The surface covered by the binder is mostly helical, bordered by loop and strand residues. It belongs to an RnfH family protein from Undibacterium, possibly one domain of it, and the binder is an 82-residue minibinder. None of these binders has been made or tested, so every structure and binding effect is a prediction.

Target sequence: MDKQFMQRIKIELCYALPNASPVLIPLLVESGTKPQQVMAYLSAPQLNDVQSLLQNHSVWAVFGKKKNADYCLLEGDRLELCRPLIADPMSARRLRAKREHKSGKM

Starting binder: QSLVEVMEILRESGYFNFSKVKDEEERKERLRLLKEAFKLMKEKGLGYVSVFDDKFIEKNAENVANFLSAFYESEEFKELQQ

Modelled complex:
């Protein structure tokens, strides 16, 4: 029985799919939550969007600054998925390989 | 397949809804099934769920159950059902 975590913090998740308006999602997350753990707070459509952006090499940022995977979110953070420029052939090759690994295990 | 079977058990039992579990033995069984689902997802190569370790699952059971509910409806899970 978890009797104790009243330590929720308010954050906003911000992302945009290609050719779409930005999405802003206010979230209450457990204190100490890391950027990728925010995925546990998303609906199915939101999860699909975030997965797509991560597969295209988007990176987690807070107020425009990239953050390490170990960063713990703070009250009032705006967590963002920022797209890198995906123009070099090595990045495209790695993206294709990652997709094949995730789906080709079968 | 174990992942599909575990996900169907979670869906049919209503265990994606974790917020109102009062019986401690039922809560333990639901937690076990949640952890088993994530273990099987990792074995299937879904490495991104590795951030949901046992401590995170125990502390955030309601949210990770909601994640699995969303995953159940995702394209990625639909592909695994084929």
């Amino acid at each position: 029985m978890d009797k104790q975590f009243m330590q929720r913090i308010k954050i906003e998740l911000c992302y945009a799919l290609p050719n779409a308006s930005p999405v802003l999602i206010p979230l209450l997350v457990e204190s100490g939550t890391k950027p990728q753990q925010v995925m546990a707070y998303l609906s199915a459509p939101q999860l699909n969007d975030v997965q797509s952006l991560l597969q295209n090499h988007s990176v987690w940022a807070v107020f425009g600054k990239k953050k390490n995977a170990d960063y713990c979110l703070l009250e009032g953070d705006r967590l963002e998925l920022c797209r890198p420029l995906i123009a070099d052939p090595m990045s495209a090759r790695r993206l294709r390989a990652k997709r094949e690994h995730k789906s080709g295990k079968m | 397949q174990s992942l599909v079977e575990v996900m169907e058990i979670l869906r049919e039992s209503g265990y994606f809804n974790f917020s109102k579990v009062k019986d401690e033995e039922e809560r333990k069984e639901r937690l076990r099934l949640l952890k088993e689902a994530f273990k099987l997802m990792k074995e299937k190569g879904l490495g991104y769920v590795s951030v949901f370790d046992d401590k995170f699952i125990e502390k955030n059971a309601e949210n990770v159950a909601n994640f699995l509910s969303a995953f159940y409806e995702s394209e990625e899970f639909k592909e695994l059902q084929q």

Each design is made from the parent sequence, meaning the best so far, and compared with it. Changes always refer to the binder. The starting binder has no reliable modelled position on the target, so its contacts cannot be assigned.

How would you characterise the binding outcome of E75R, which reverses a charge in the binder's fifth helix?

Predicted binding is essentially unchanged. The binder's placement remains uncertain, and the parent sequence stays as it is.

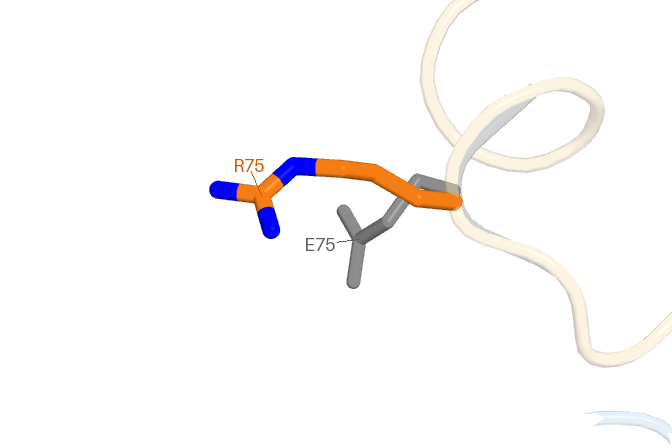
E75R, with no target residue near enough to draw; close-ups show old side chains in gray, new ones in orange and target residues in blue. Dashes in these pictures mark polar contacts in a single prediction; only those that persist from model to model count as bonds in the text.

Suppose F67V+A70I is introduced, shrinking one hydrophobic side chain in the fourth helix and enlarging another. What happens to binding?

It is predicted to weaken. No dependable binding mode emerges, and this design alone cannot show which change is responsible.

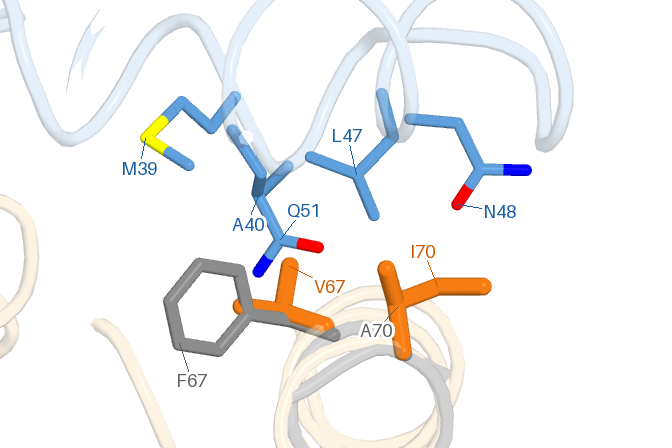
F67V+A70I, overlaid with the old binder, beside target M39, A40, L47, N48 and Q51.

What is the binding outcome of A70G, which removes a methyl group from the fourth helix?

A predicted reduction, with the placement still unsettled. Glycine offers no side chain for packing and tends to loosen helices, either of which could matter.

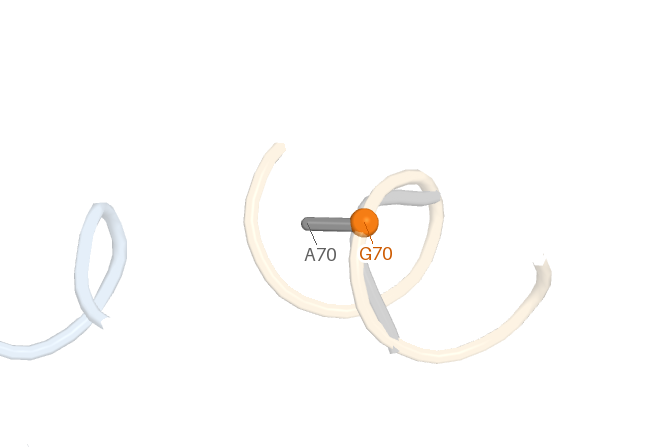
A70G, overlaid with the old binder, with no target residue in range.

F56M+N63L puts a flexible side chain in place of a ring in the third helix, and a hydrocarbon in place of an amide in the fourth. Is it better, worse or a tie?

Worse, by prediction. There is no trustworthy interface from which to read a cause.

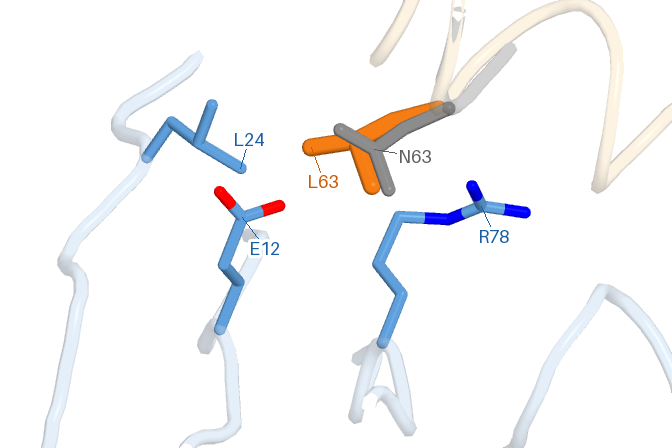
N63L, overlaid with the old binder, near target E12, L24 and R78.

How would you describe the effect of F56K+F67L, which replaces phenylalanines in the third and fourth helices?

Predicted binding is impaired, and the binder finds no clear site. Losing aromatic surface may hurt, but the two changes cannot be separated.

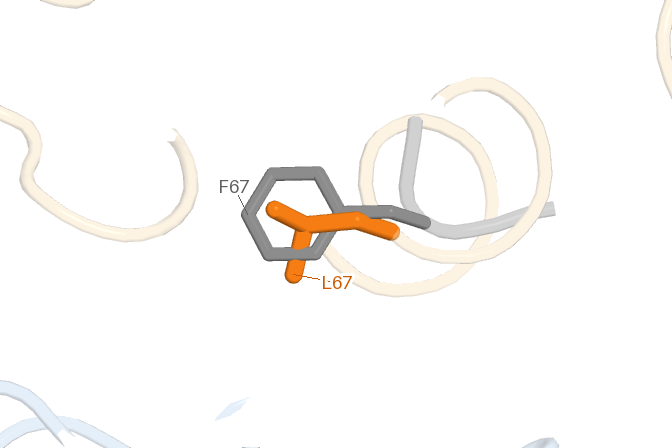
F67L, overlaid with the old binder, with no target residue close enough to show.

Suppose A70D puts a negative charge in the fourth helix. What happens to binding?

It is expected to weaken, and the placement stays unresolved. Aspartate is a poor helix former and costly to bury, so either property could be at fault.

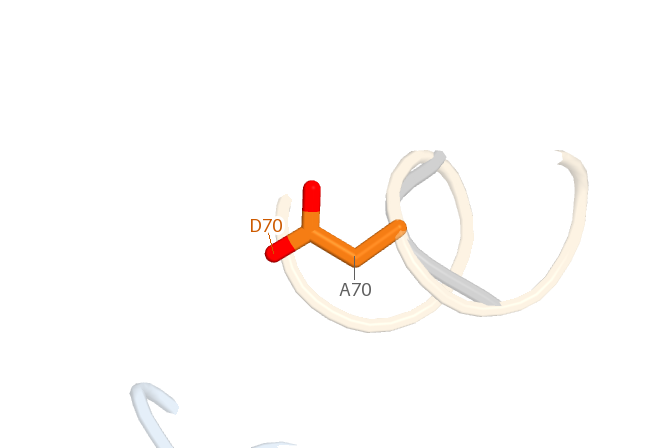
A70D, overlaid with the old binder, without nearby target residues.

What comes of K59I+A70F, which removes a charge from the third helix and adds a ring to the fourth?

A reduction in predicted binding. The extra hydrophobic surface yields no convincing interface, and neither change can be singled out.

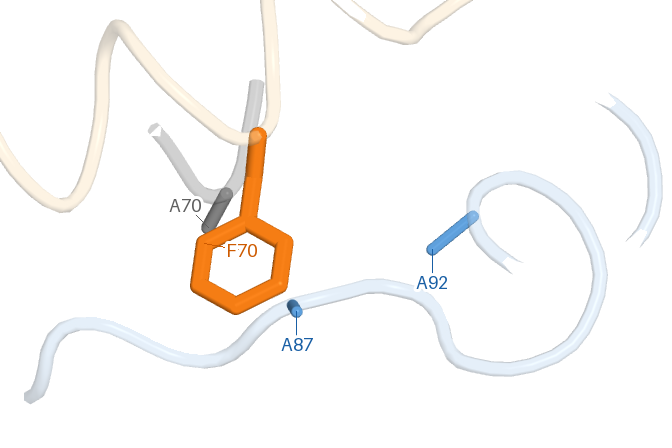
A70F, overlaid with the old binder, near target A87 and A92.

A70I alone gives the fourth helix a larger, branched hydrophobic side chain. Is it better, worse or a tie?

Far better, by prediction, and it becomes the parent sequence. The binder now takes up a defined position, with I70 resting against target A44 and L47. Isoleucine probably fills a nonpolar space that alanine is too short to reach across. The earlier F67V+A70I differs only at position 67, so valine there evidently cancels the benefit.

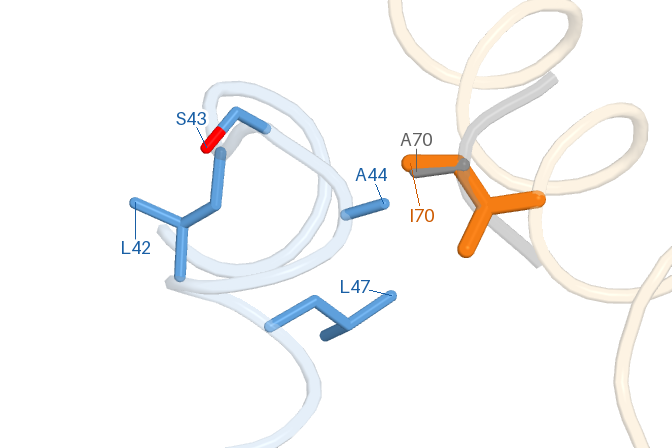
A70I beside target L42, S43, A44 and L47.

How would you characterise N63E, which replaces a fourth-helix asparagine lying against target A40 and Y41?

Predicted binding is severely impaired, and the defined placement is lost. Glutamate is longer and charged, and may fit poorly against a methyl group and an aromatic ring that cannot offset its charge.

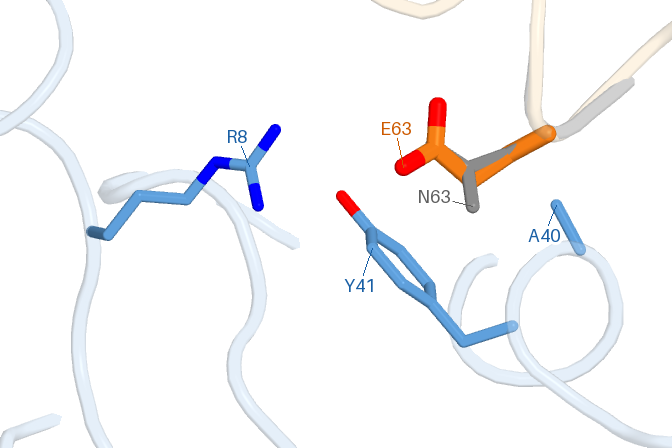
N63E, superposed on the parent complex, with target R8, A40 and Y41.

Suppose N60Y is introduced in the loop between the third and fourth helices, where the asparagine hydrogen-bonds to target Y41. What happens to binding?

It is predicted to weaken sharply, leaving no reliable interface. Tyrosine can form hydrogen bonds too, but its hydroxyl lies much farther from the backbone and probably cannot stand in for the short amide.

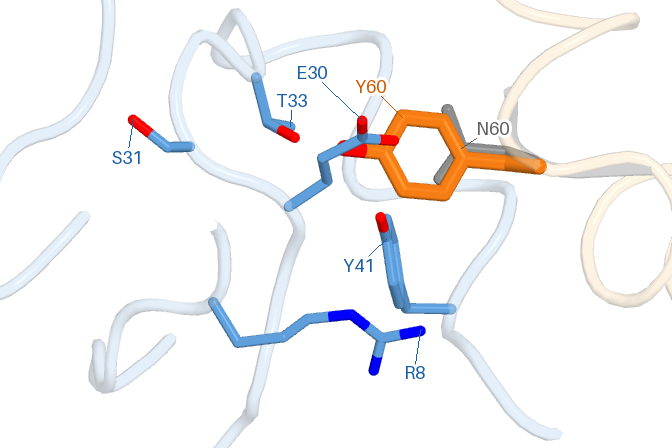
N60Y, superposed on the parent complex, with target R8, E30, S31, T33 and Y41.

What is the outcome of N60M, which gives that same partner of target Y41 a flexible, nonpolar side chain?

A large predicted reduction, and the binder's position becomes uncertain. With both a ring and a flexible chain faring badly, the site seems to need asparagine's compact polar group, for the hydrogen bond or perhaps for the shape of the loop.

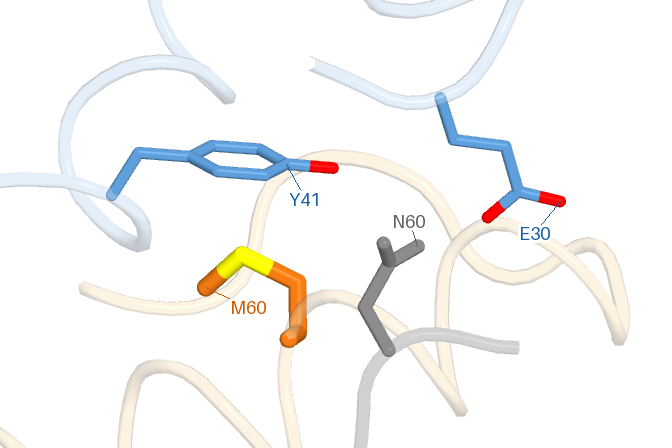
N60M, superposed on the parent complex, with target E30 and Y41.

F52M+F56V replaces loop residue F52, which contacts target Q37, M39 and A40, and third-helix F56, which contacts Q37 and A40. Is it better, worse or a tie?

Far worse, as modelled, with no settled binding mode. Both replacements are hydrophobic, but they probably cover this patch less well than flat rings do. The share of each change in the loss is unknown.

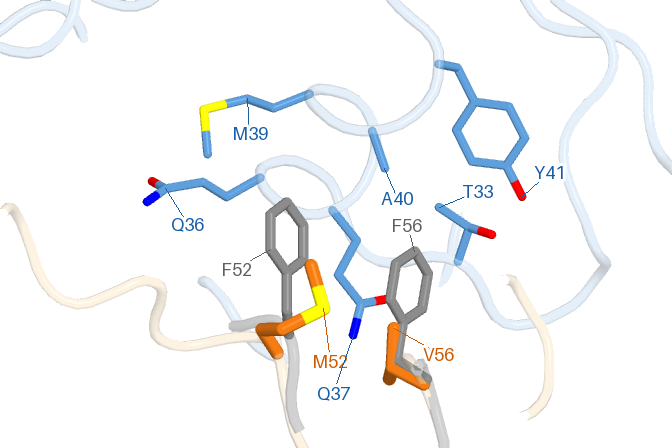
F52M+F56V, superposed on the parent complex, with target T33, Q36, Q37, M39, A40 and Y41.

How would you describe the effect of K59H+N63L, given that K59 lies against target E30 and N63 against A40 and Y41?

Predicted binding is greatly impaired, and the interface can no longer be assigned. Histidine gives up most of the positive charge near E30, while leucine removes a polar amide. Either could be responsible.

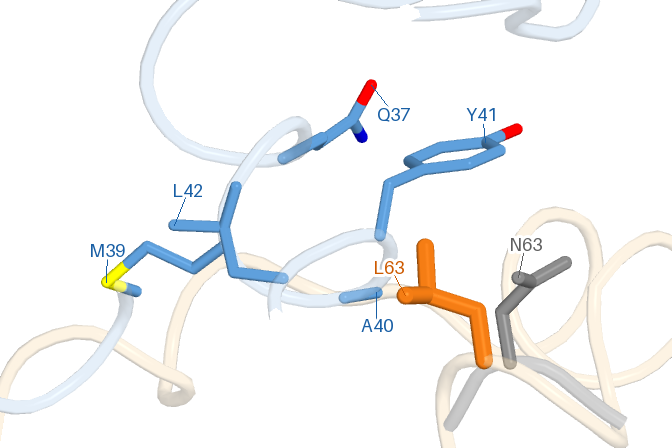
N63L, superposed on the parent complex, with target Q37, M39, A40, Y41 and L42.

Suppose I70L swaps the isoleucine touching target A44 and L47 for its isomer. What happens to binding?

It is expected to weaken greatly, although the binder keeps a defined position. L70 touches target S43 and A44 but no longer L47, and binder F52 loses its contact with target M39. Moving the branch one carbon outward seems to shift how the binder sits, suggesting that shape matters here as well as hydrophobicity.

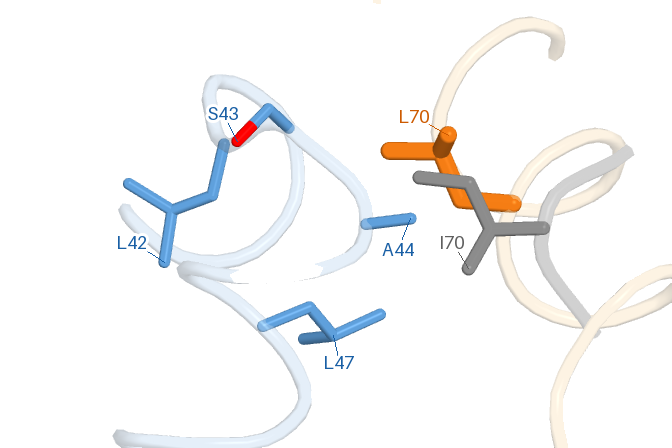
I70L beside target L42, S43, A44 and L47.

What comes of F67L, at the fourth-helix ring that nestles against target M39, A40 and L47?

A steep fall in predicted binding, with no dependable placement. Leucine is probably too small to span this nonpolar patch, which also fits the poor showing of the still smaller valine.

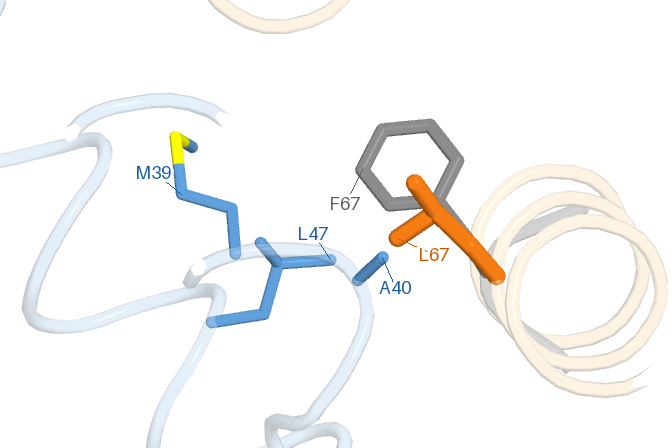
F67L beside target M39, A40 and L47.

F56T+N63F removes the ring lying on target Q37 and A40, and adds one where asparagine meets A40 and Y41. Is it better, worse or a tie?

Far worse, by prediction, and the binding mode is again unclear. Threonine may leave a gap and phenylalanine may crowd the target, but this pair cannot distinguish the two effects.

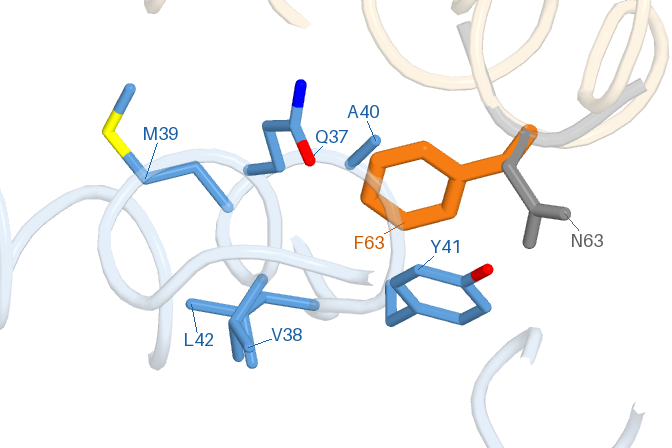
N63F, superposed on the parent complex, with target Q37, V38, M39, A40, Y41 and L42.

How would you characterise S13K+A61P, which alters the first helix and the start of the fourth, at residues with no persistent target contact?

Predicted binding is improved, and this becomes the parent sequence. Neither new residue touches the target consistently, so contacts do not explain the gain. Proline often suits the first turn of a helix and might steady neighbouring N60, while lysine favors helices more than serine does. Neither change is tried alone, so neither can take the credit.

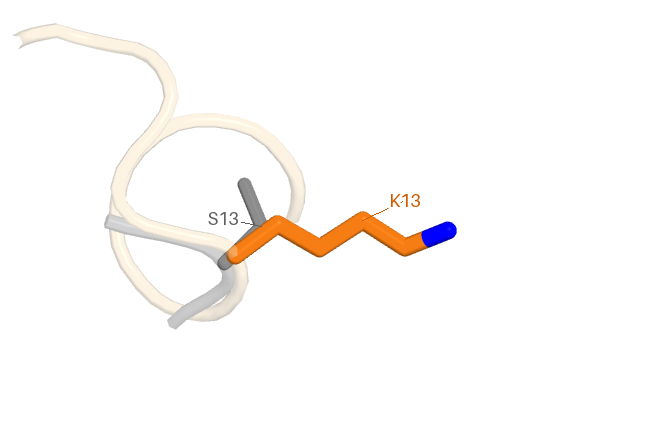
S13K, with no target residue near enough to draw.

The best design overall carries S13K+A61P+A70I. It is predicted to bind far better than the starting binder, through a confidently modelled interface.

Final binder: QSLVEVMEILREKGYFNFSKVKDEEERKERLRLLKEAFKLMKEKGLGYVSVFDDKFIEKNPENVANFLSIFYESEEFKELQQ

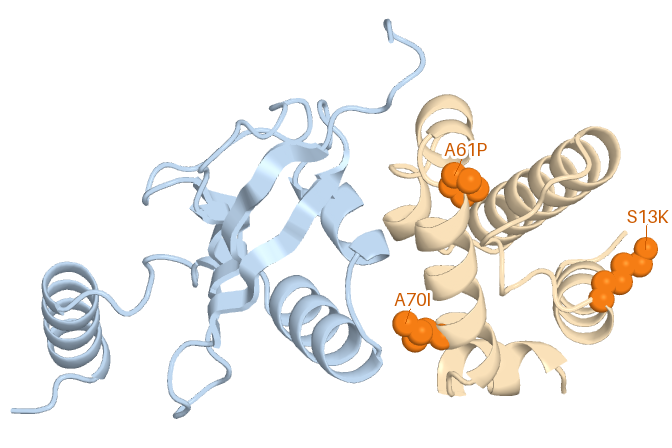
The whole final complex, with the target in pale blue, the binder in pale orange and side chains that differ from the start as orange spheres.

On this target, the predictions favor close-fitting hydrophobic side chains over M39, A40, A44 and L47. Binder position 70 does best with isoleucine, against A44 and L47, and position 67 with phenylalanine, across M39, A40 and L47. Binder F52 and F56 extend the cover toward target Q37, with F52 also reaching M39 and F56 reaching Y41. Both rings look worth keeping, though they are only ever changed alongside another residue.

Around target Y41, the predictions favor small, neutral polar side chains. Binder N60 hydrogen-bonds to it and also touches E30, while N63 lies against both Y41 and A40. Binder Y48 and V51 add backbone hydrogen bonds to target Q36 and Q37 respectively, and V51 rests against both glutamines, but their side-chain preferences are unexplored.

The models argue against smaller aliphatic residues at binder position 67, glycine, aspartate or even leucine at 70, tyrosine or methionine at 60, and a negative charge at 63. Away from the interface, they favor keeping K13 and P61 together.